# A two-helix minibinder against the bS18 alanine N-acetyltransferase

The surface this binder covers is a stretch of β-strands, the loops around them and the edge of a helix, where hydrophobic and aromatic side chains lie among acidic residues and a run of arginines. It belongs to [ribosomal protein bS18]-alanine N-acetyltransferase from Betaproteobacteria. All structures and all changes in binding described here are computed predictions, with no measurement to confirm them.

Target sequence: MQALAFAPMREEDLDWVSAREAELHAHPWSRGNFADSLASGYDAWVLTCDGVSAGYAIVMNVLDEAHLLDIGIVAALQGRGLAMRFLDWLAEGAKARGACDFYLEVRPSNAAALRLYARSGFVEIGRRRGYYPAADGREDAIVMRRTL

Starting binder, 63 residues: NKSDDDIADEFYKSIMKKLKILIKQLEAQLEANAGEDPDSPENKKIRRRIKALKQRLEYYESR

Computed backbone of the complex, before any changes:
């Protein structure tokens, strides 16, 4: 059983987080986007697994809702259930702060993320046509919800 | 009877409305703190949160 720890993201984490973000996502957040998240009071977290930095997440809390804005797990540590355990931890925190629903958006082409979110209790509630940029035009966003 | 497009539109209208409500609540909190140090840690945090929420609202409005 792997020991997970969750810590607030700090300024000293930003180089590591932005480097991992660039490796994991075709359209990565900038270092400045992460820095703004810290300054602005979004819930920003770093996951460690057995003492090693393993992932990160950004959550926006709005009244009775939480919105997962970004999440990443280090490539070498993927496929071990870490993202699902991270999502469950984030969901429990959002519920404790009074959220009734946890939302996210995801590309239909991201099959791995779709499987992860479905296994983590998220269900598709709608689609926004042409939301994301893509190499050959635009790609829809799937809006998903987990009831807390 | 609603299409996926219609449901997504309602979702984005709802989050934009909730963002506006939260921004107004935070602005009212700053106004209620009138006469306190505007640069207190609490007031700085509230202003930064308002700025971030307004930026997110603008992001949704542009989509």
């Amino acid at each position: 059983m792997q020991a997970l720890a969750f810590a607030p993201m700090r300024e000293e984490d930003l180089d590591w987080v932005s480097a991992r973000e660039a490796e994991l996502h075709a359209h990565p957040w900038s270092r400045g986007n992460f820095a703004d998240s810290l300054a602005s009071g979004y819930d920003a977290w770093v996951l460690t697994c057995d003492g090693v930095s393993a992932g990160y997440a950004i959550v926006m809390n709005v009244l009775d809702e939480a919105h997962l804005l970004d999440i990443g797990i280090v490539a070498a540590l993927q496929g071990r259930g870490l993202a699902m355990r991270f999502l469950d931890w984030l969901a429990e925190g959002a519920k404790a702060r009074g959220a009734c629903d946890f939302y996210l958006e995801v590309r239909p082409s991201n099959a791995a993320a779709l499987r992860l979110y479905a296994r983590s209790g998220f269900v598709e509630i709608g689609r926004r046509r042409g939301y994301y940029p893509a190499a050959d035009g635009r790609e829809d966003a799937i809006v998903m919800r987990r009831t807390l | 009877n609603k299409s996926d497009d219609d449901i997504a539109d309602e979702f984005y209208k709802s989050i934009m409305k909730k963002l506006k409500i939260l921004i107004k609540q935070l602005e009212a909190q700053l106004e209620a703190n009138a006469g306190e140090d505007p640069d207190s840690p609490e007031n700085k945090k509230i202003r930064r949160r308002i700025k971030a929420l307004k930026q997110r609202l603008e992001y949704y409005e542009s989509r």

Every swap is made in the binder. Each mutant is built on the running best, initially the starting design, and compared with it.

## Asp9 to Gln, Leu53 to Tyr, Arg56 to Ser

This mutant scores far below the starting design. In helix 1, Gln9 gives up the salt bridge from Asp9 to target Arg128, and binder Asp5 loses its own to Arg129. In helix 2, Tyr53 gains contacts with target Tyr42, Met60 and Asn61. Ser56 hydrogen-bonds to Tyr42 but no longer lies against Met60 and Leu69 as the long arginine does. The lost charge pairs and packing may outweigh the gains.

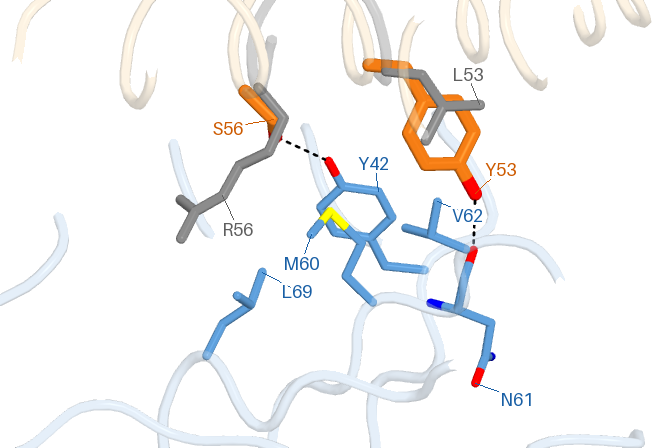
Arg56 to Ser and Leu53 to Tyr near target Tyr42, Met60, Asn61 and Leu69, with old side chains gray, new ones orange and target residues blue. Here and below, any dashes link polar atoms that lie close in one sampled model; the text goes by what most predictions agree on, which may be fewer bonds.

## Lys18 to Phe

The predicted effect is strongly negative. Lys18, in helix 1, rests against target Leu63 and Glu65 and forms salt bridges with Asp64 and Glu65. With phenylalanine, the binder cannot be placed reliably. A likely reason is that an uncharged ring offers nothing to these carboxylates.

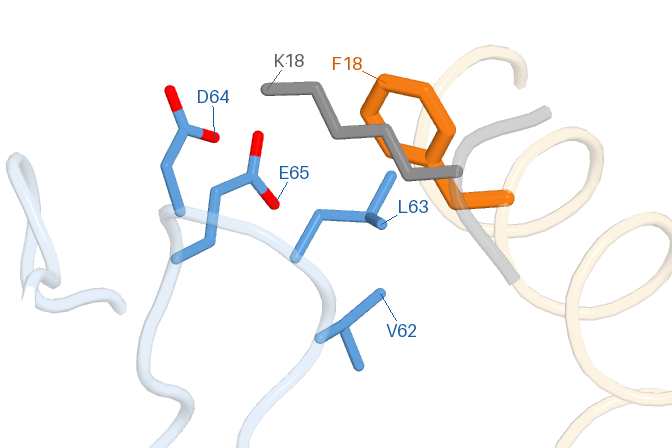
Lys18 to Phe beside target Leu63, Asp64 and Glu65.

## Tyr12 to Phe, Met16 to Ala, Arg56 to His

The mutant ranks far worse. In helix 1, Phe12 keeps the tyrosine's contacts with target Arg128, Tyr131 and Val143 but loses Glu105. Neither residue at position 16 touches the target consistently. His56 retains Met60 and Leu69 and adds a hydrogen bond to Tyr42. The missing tyrosine hydroxyl is a plausible cause, though the other swaps may contribute.

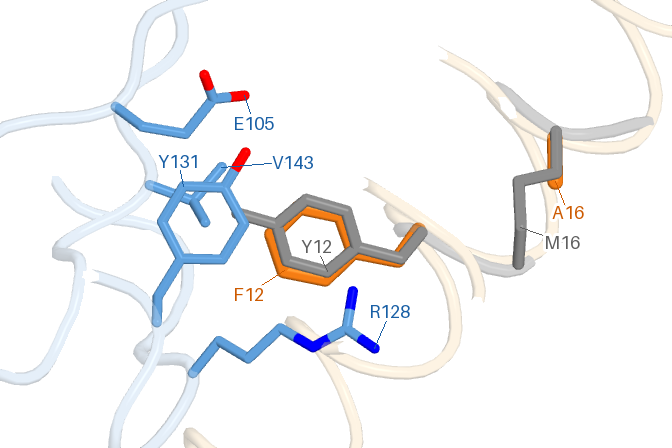
Tyr12 to Phe and Met16 to Ala, with target Glu105, Arg128, Tyr131 and Val143.

## Ala52 to Met

The ranking is essentially unchanged, so alanine stays. Ala52, in helix 2, touches target Ser40, and methionine also reaches Asp36 and Tyr42. There seems to be room for a longer side chain, but little reward for filling it.

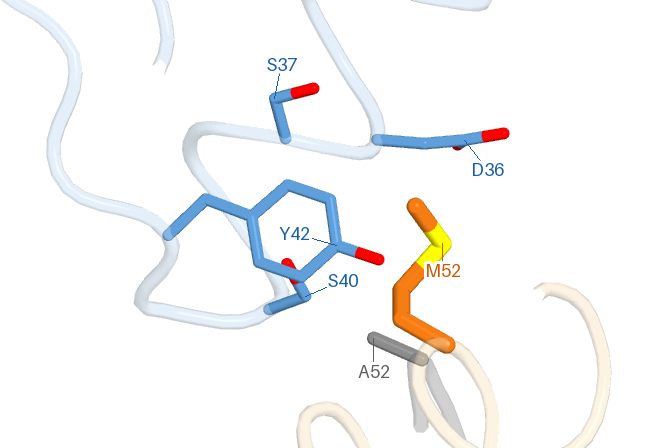
Ala52 to Met near target Asp36, Ser40 and Tyr42.

## Ala8 to Ser, Tyr12 to Phe, Arg48 to Tyr

By the model, this mutant is much less likely to bind. Beforehand, Ala8 in helix 1 fits against target Arg127 and Arg128, Tyr12 reaches Glu105, and Arg48 in helix 2 leans on Ala39. The mutant has no dependable pose, so its contacts cannot explain the drop. Phe12 recurs from an earlier poor result, which makes it a suspect.

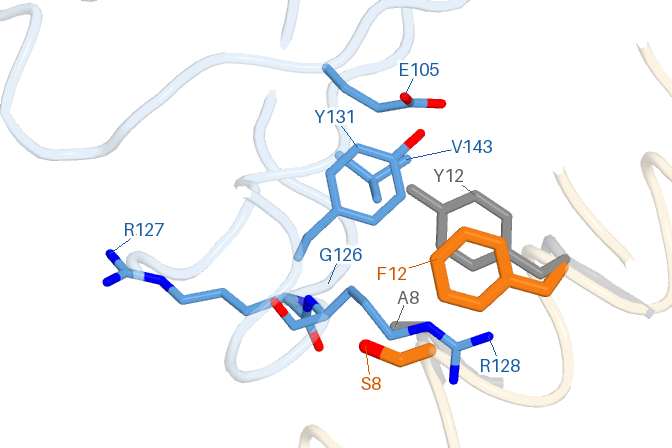
Tyr12 to Phe and Ala8 to Ser, laid onto the earlier design's pose near target Glu105, Arg127, Arg128 and Tyr131.

## Arg49 to His

This mutant scores above the starting design and becomes the running best. Arg49, in helix 2, only grazes target Ser40 and Asn61, whereas histidine settles against Gly41. Binder Ala52 loses its contact with Ser40. Glycine leaves the loop's backbone exposed, and a compact ring may fit there better than a long, flexible, charged chain.

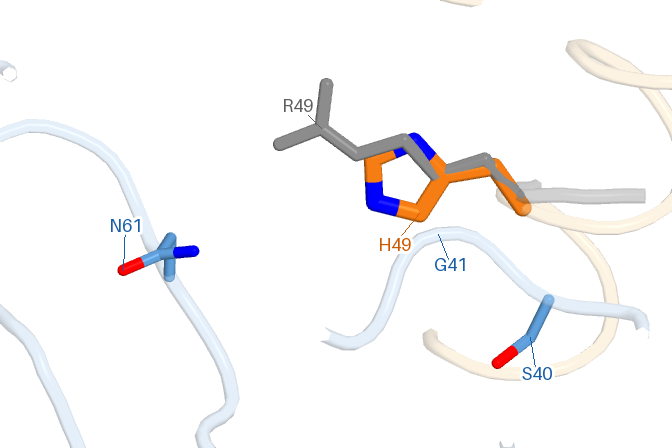
Arg49 to His beside target Ser40, Gly41 and Asn61.

## Tyr12 to Arg, Ile21 to Leu, Tyr59 to Arg

The mutant falls far below the running best. In that design, Tyr12 hydrogen-bonds to target Glu105, Ile21 in helix 1 touches Leu63, and Tyr59 in helix 2 lies against Tyr131. No reliable pose emerges after the swaps. Trading two aromatic rings for positive charges near the target's arginines probably costs packing and adds repulsion.

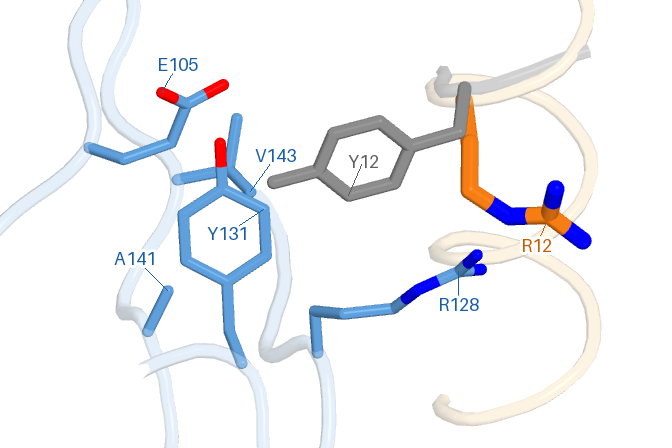
Tyr12 to Arg, laid onto the earlier design's pose among target Glu105, Arg128, Tyr131 and Val143.

## Asp5 to Glu, Ile15 to Leu, Arg48 to Ala

The predicted effect is positive, and all three swaps are carried forward. In helix 1, Glu5 adds a salt bridge to target Arg129, which Asp5 merely touches in the preceding design. Leu15 keeps the isoleucine's contact with His67 but loses Val62. Ala48 still meets Ala39, and binder Asp4 gains Gly126. Glutamate's reach may help, as may the helix-forming tendency of all three new residues, but their effects cannot be separated.

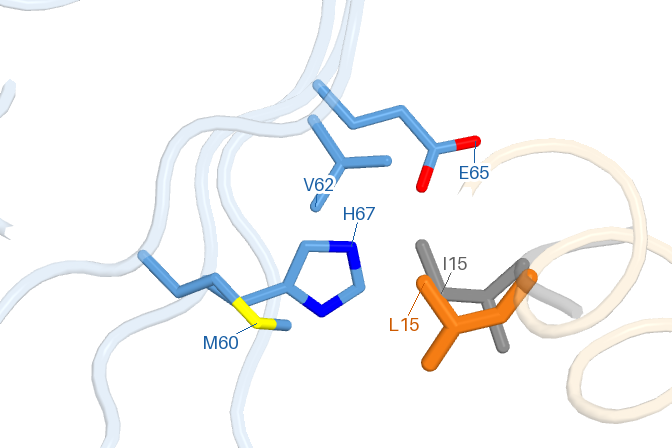
Ile15 to Leu near target Val62 and His67.

## Lys45 to Gln

This mutant scores level with the running best and is set aside. Lys45, in helix 2, only brushes target Ala39 and Ser40. Glutamine is similarly distant from these and from Gly41, so the charge seems to matter little at this edge.

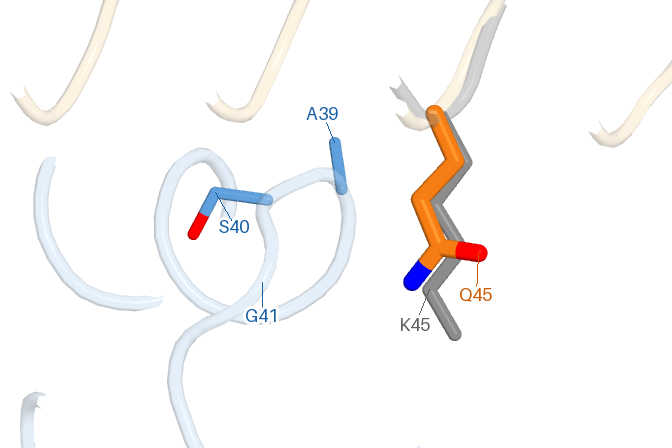
Lys45 to Gln near target Ala39, Ser40 and Gly41.

## Leu15 to Tyr, Leu22 to Val, Gln25 to Tyr

These helix 1 swaps rank far worse. Tyr15 extends beyond target His67 to Met60 and Val62. The shorter Val22 keeps Leu63 but loses Val62, and Tyr25 finds no lasting partner where glutamine skims Leu63. Elsewhere, binder Glu5, His49 and Ala52 lose contacts, although binder Tyr60 gains one with target Tyr131. The bulky ring at position 15 may disturb how both helices sit.

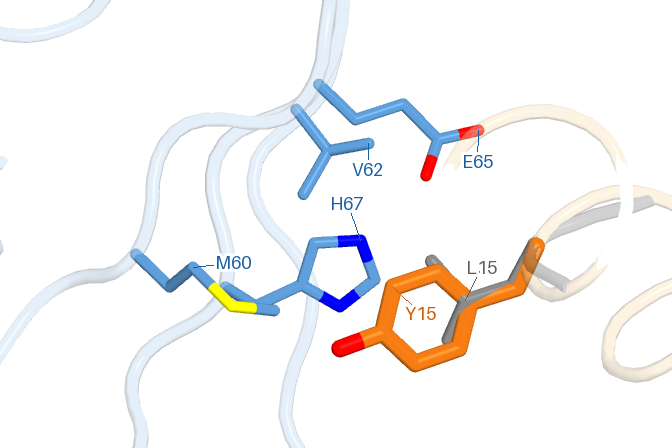
Leu15 to Tyr among target Met60, Val62 and His67.

## Ile7 to Leu

The predicted effect is neutral, and Ile7 remains. This helix 1 residue has only slight contact with target Ile125, and leucine merely grazes Ile125 and Gly126. Binder Arg63 loses a hydrogen bond to the backbone of target Tyr131, at no evident cost.

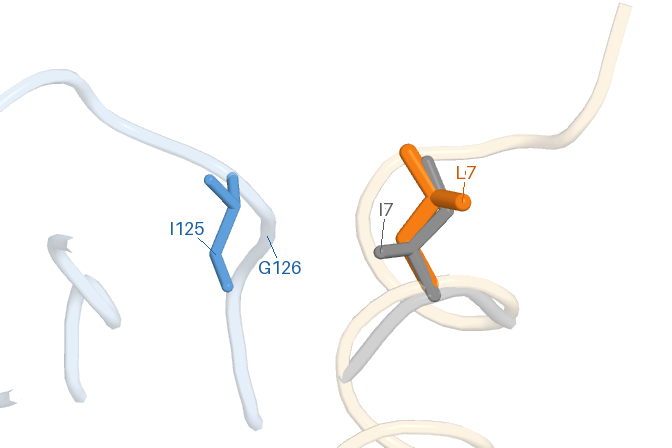
Ile7 to Leu beside target Ile125 and Gly126.

## Lys18 to Arg, Ala52 to Leu

By the model, the mutant is about as likely to bind as the running best, so neither swap is kept. Arg18 reproduces the lysine's packing and its salt bridges to target Asp64 and Glu65, suggesting that either long, positive side chain serves. Leu52 keeps Tyr42 and adds Asp36 and Ser40, but loses the backbone hydrogen bond from position 52 to Tyr42.

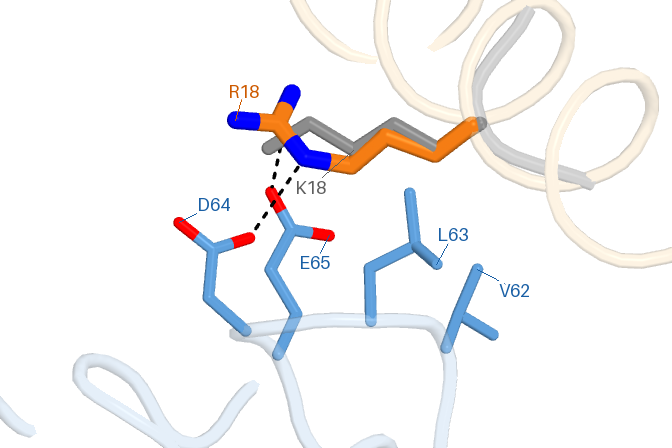
Lys18 to Arg beside target Leu63, Asp64 and Glu65.

## Ile21 to Thr

The ranking barely moves, and isoleucine is retained. Both side chains touch target Leu63. Threonine is smaller and more polar but also β-branched, which appears sufficient for this contact.

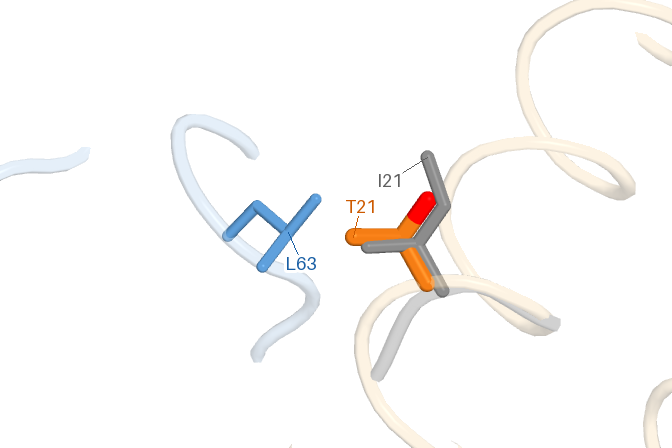
Ile21 to Thr against target Leu63.

## Glu5 to Ala, Ile21 to Tyr, Ala52 to Pro

This mutant scores below the running best. Ala5 loses both packing and the salt bridge with target Arg129, while Tyr21 still meets Leu63. Pro52 keeps the contacts with Tyr42 and adds Ser40. Binder Lys51 gains a salt bridge to target Asp36, but binder Leu53 comes away from Met60. Proline lacks the amide hydrogen needed within a helix, so strain in helix 2 may contribute, alongside the loss at Arg129.

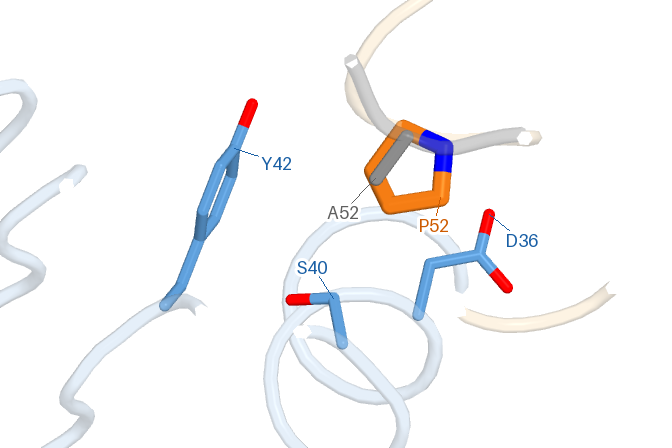
Ala52 to Pro near target Asp36, Ser40 and Tyr42.

## Tyr12 to Trp, Ala48 to His, Arg63 to Phe

The mutant ranks worse. Trp12 still touches target Glu105, Arg128 and Tyr131, but loses the hydrogen bond to Glu105 and the contact with Val143. His48 meets Ala39 as alanine does. At the binder's C-terminal tail, Phe63 removes a positive charge near target Arg138 but forfeits hydrogen bonds with Arg128 and Tyr131. Binder Asp4, Ala8 and Ala52 also lose contacts, perhaps because the larger ring at position 12 fits less snugly.

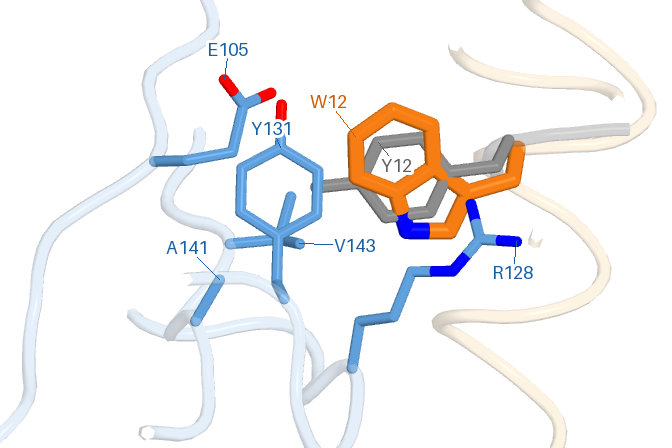
Tyr12 to Trp among target Glu105, Arg128, Tyr131 and Val143.

## Asp4 to Pro, His49 to Ser

By the model, this mutant is more likely to bind, and it takes over as the running best. Pro4 removes a negative charge near target Glu124, keeps the contact with Gly126 and the backbone hydrogen bond to Arg127, and now packs against Arg127 too. Proline is generally well tolerated at the start of a helix, where it sits here.

Ser49 keeps target Ser40 and replaces the histidine's packing on Gly41 with a hydrogen bond to its backbone. Binder Ile7 also closes onto Ile125 and Gly126, and Lys45 onto Ser40. Either swap, or both, could account for the gain.

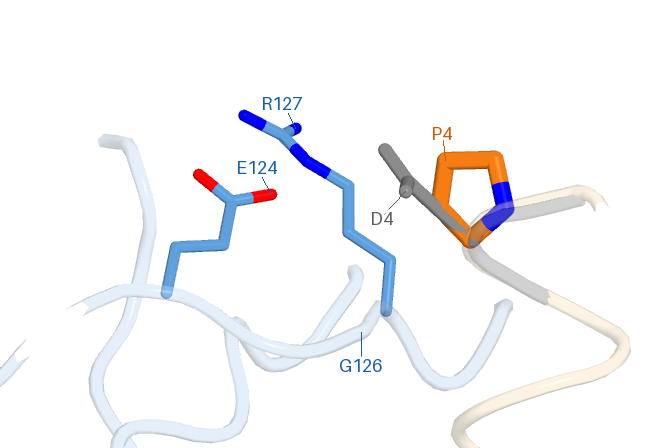
Asp4 to Pro near target Glu124, Gly126 and Arg127.

## Tyr12 to Lys, Gln25 to Phe

The predicted effect is sharply negative. Lys12 keeps none of the tyrosine's contacts, even with target Glu105, and Phe25 makes no stable contact where glutamine skims Leu63. The binder shifts, separating Ile7 from target Ile125, Asp9 from Arg128 and Lys45 from Ser40. A charge complementary to Glu105 seems unable to replace the ring and its hydroxyl.

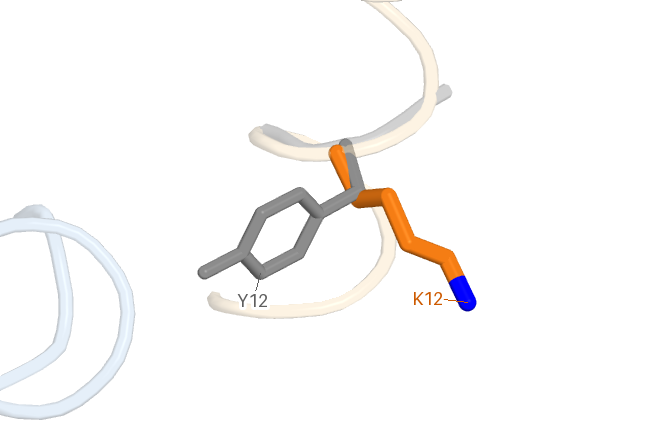
Tyr12 to Lys, with the old binder laid onto the new pose and no target residue close enough to be drawn.

## Glu5 to Lys

This mutant ranks about the same, so Glu5 stays. Lysine loses the salt bridge to target Arg129 but still lies against that residue. Since even reversing the charge is tolerated, packing by a long side chain may matter more here than the charge pair.

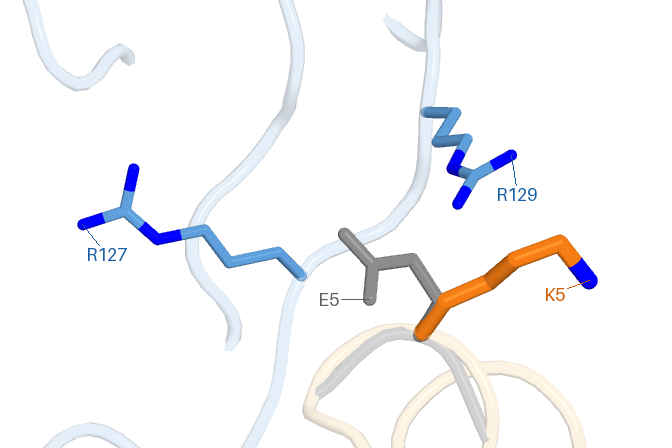
Glu5 to Lys beside target Arg127 and Arg129.

## The final design

The best design overall carries Asp4 to Pro, Asp5 to Glu, Ile15 to Leu, Arg48 to Ala and Arg49 to Ser, the last by way of histidine. It ranks far better than the start, and its interface is predicted with confidence.

Final binder: NKSPEDIADEFYKSLMKKLKILIKQLEAQLEANAGEDPDSPENKKIRASIKALKQRLEYYESR

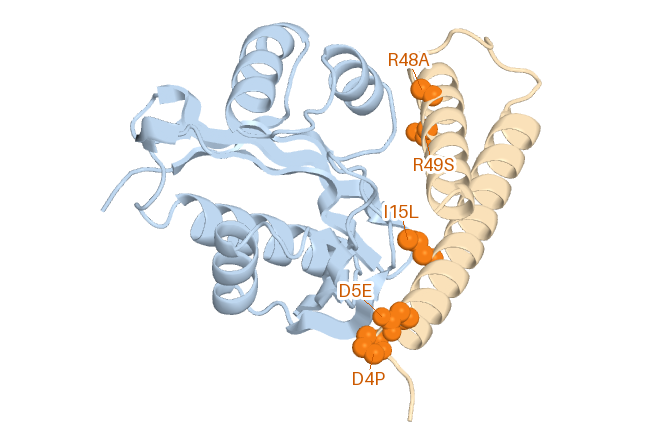
The whole final complex, with the target pale blue, the binder pale orange and side chains that differ from the start as orange spheres.

## What this target wants from a binder

The predictions favor tyrosine at binder position 12, hydrogen-bonded to target Glu105 and packed among Arg128, Tyr131 and Val143. Every mutant replacing it ranks worse, although each also carries other swaps. Position 18 favors a long, positive side chain facing target Asp64 and Glu65. Position 49 does better with histidine than arginine against the Gly41 loop, and serine serves in the best design, together with an uncharged proline at position 4 near target Glu124.

Around these, the modelled interface uses binder Phe11, Leu15, Leu19 and Leu22 to cover target Met60, Val62, His67, Tyr103 and Val143. Binder Ala8 and Asp9 meet Arg128, Arg56 lies across Met60 and Leu69, and Tyr59 rests on Tyr131. These are sensible to keep, though none is tested alone. Binder positions 5, 7, 21, 45 and 52 tolerate the single swaps tried, without gain.

The predictions argue against phenylalanine at position 18 and against losing Tyr12. More tentatively, they disfavor a bulky ring at position 15, proline within helix 2, and removal of Asp9 or Arg56. Extra contacts alone, as with Met52, do not ensure better predicted binding.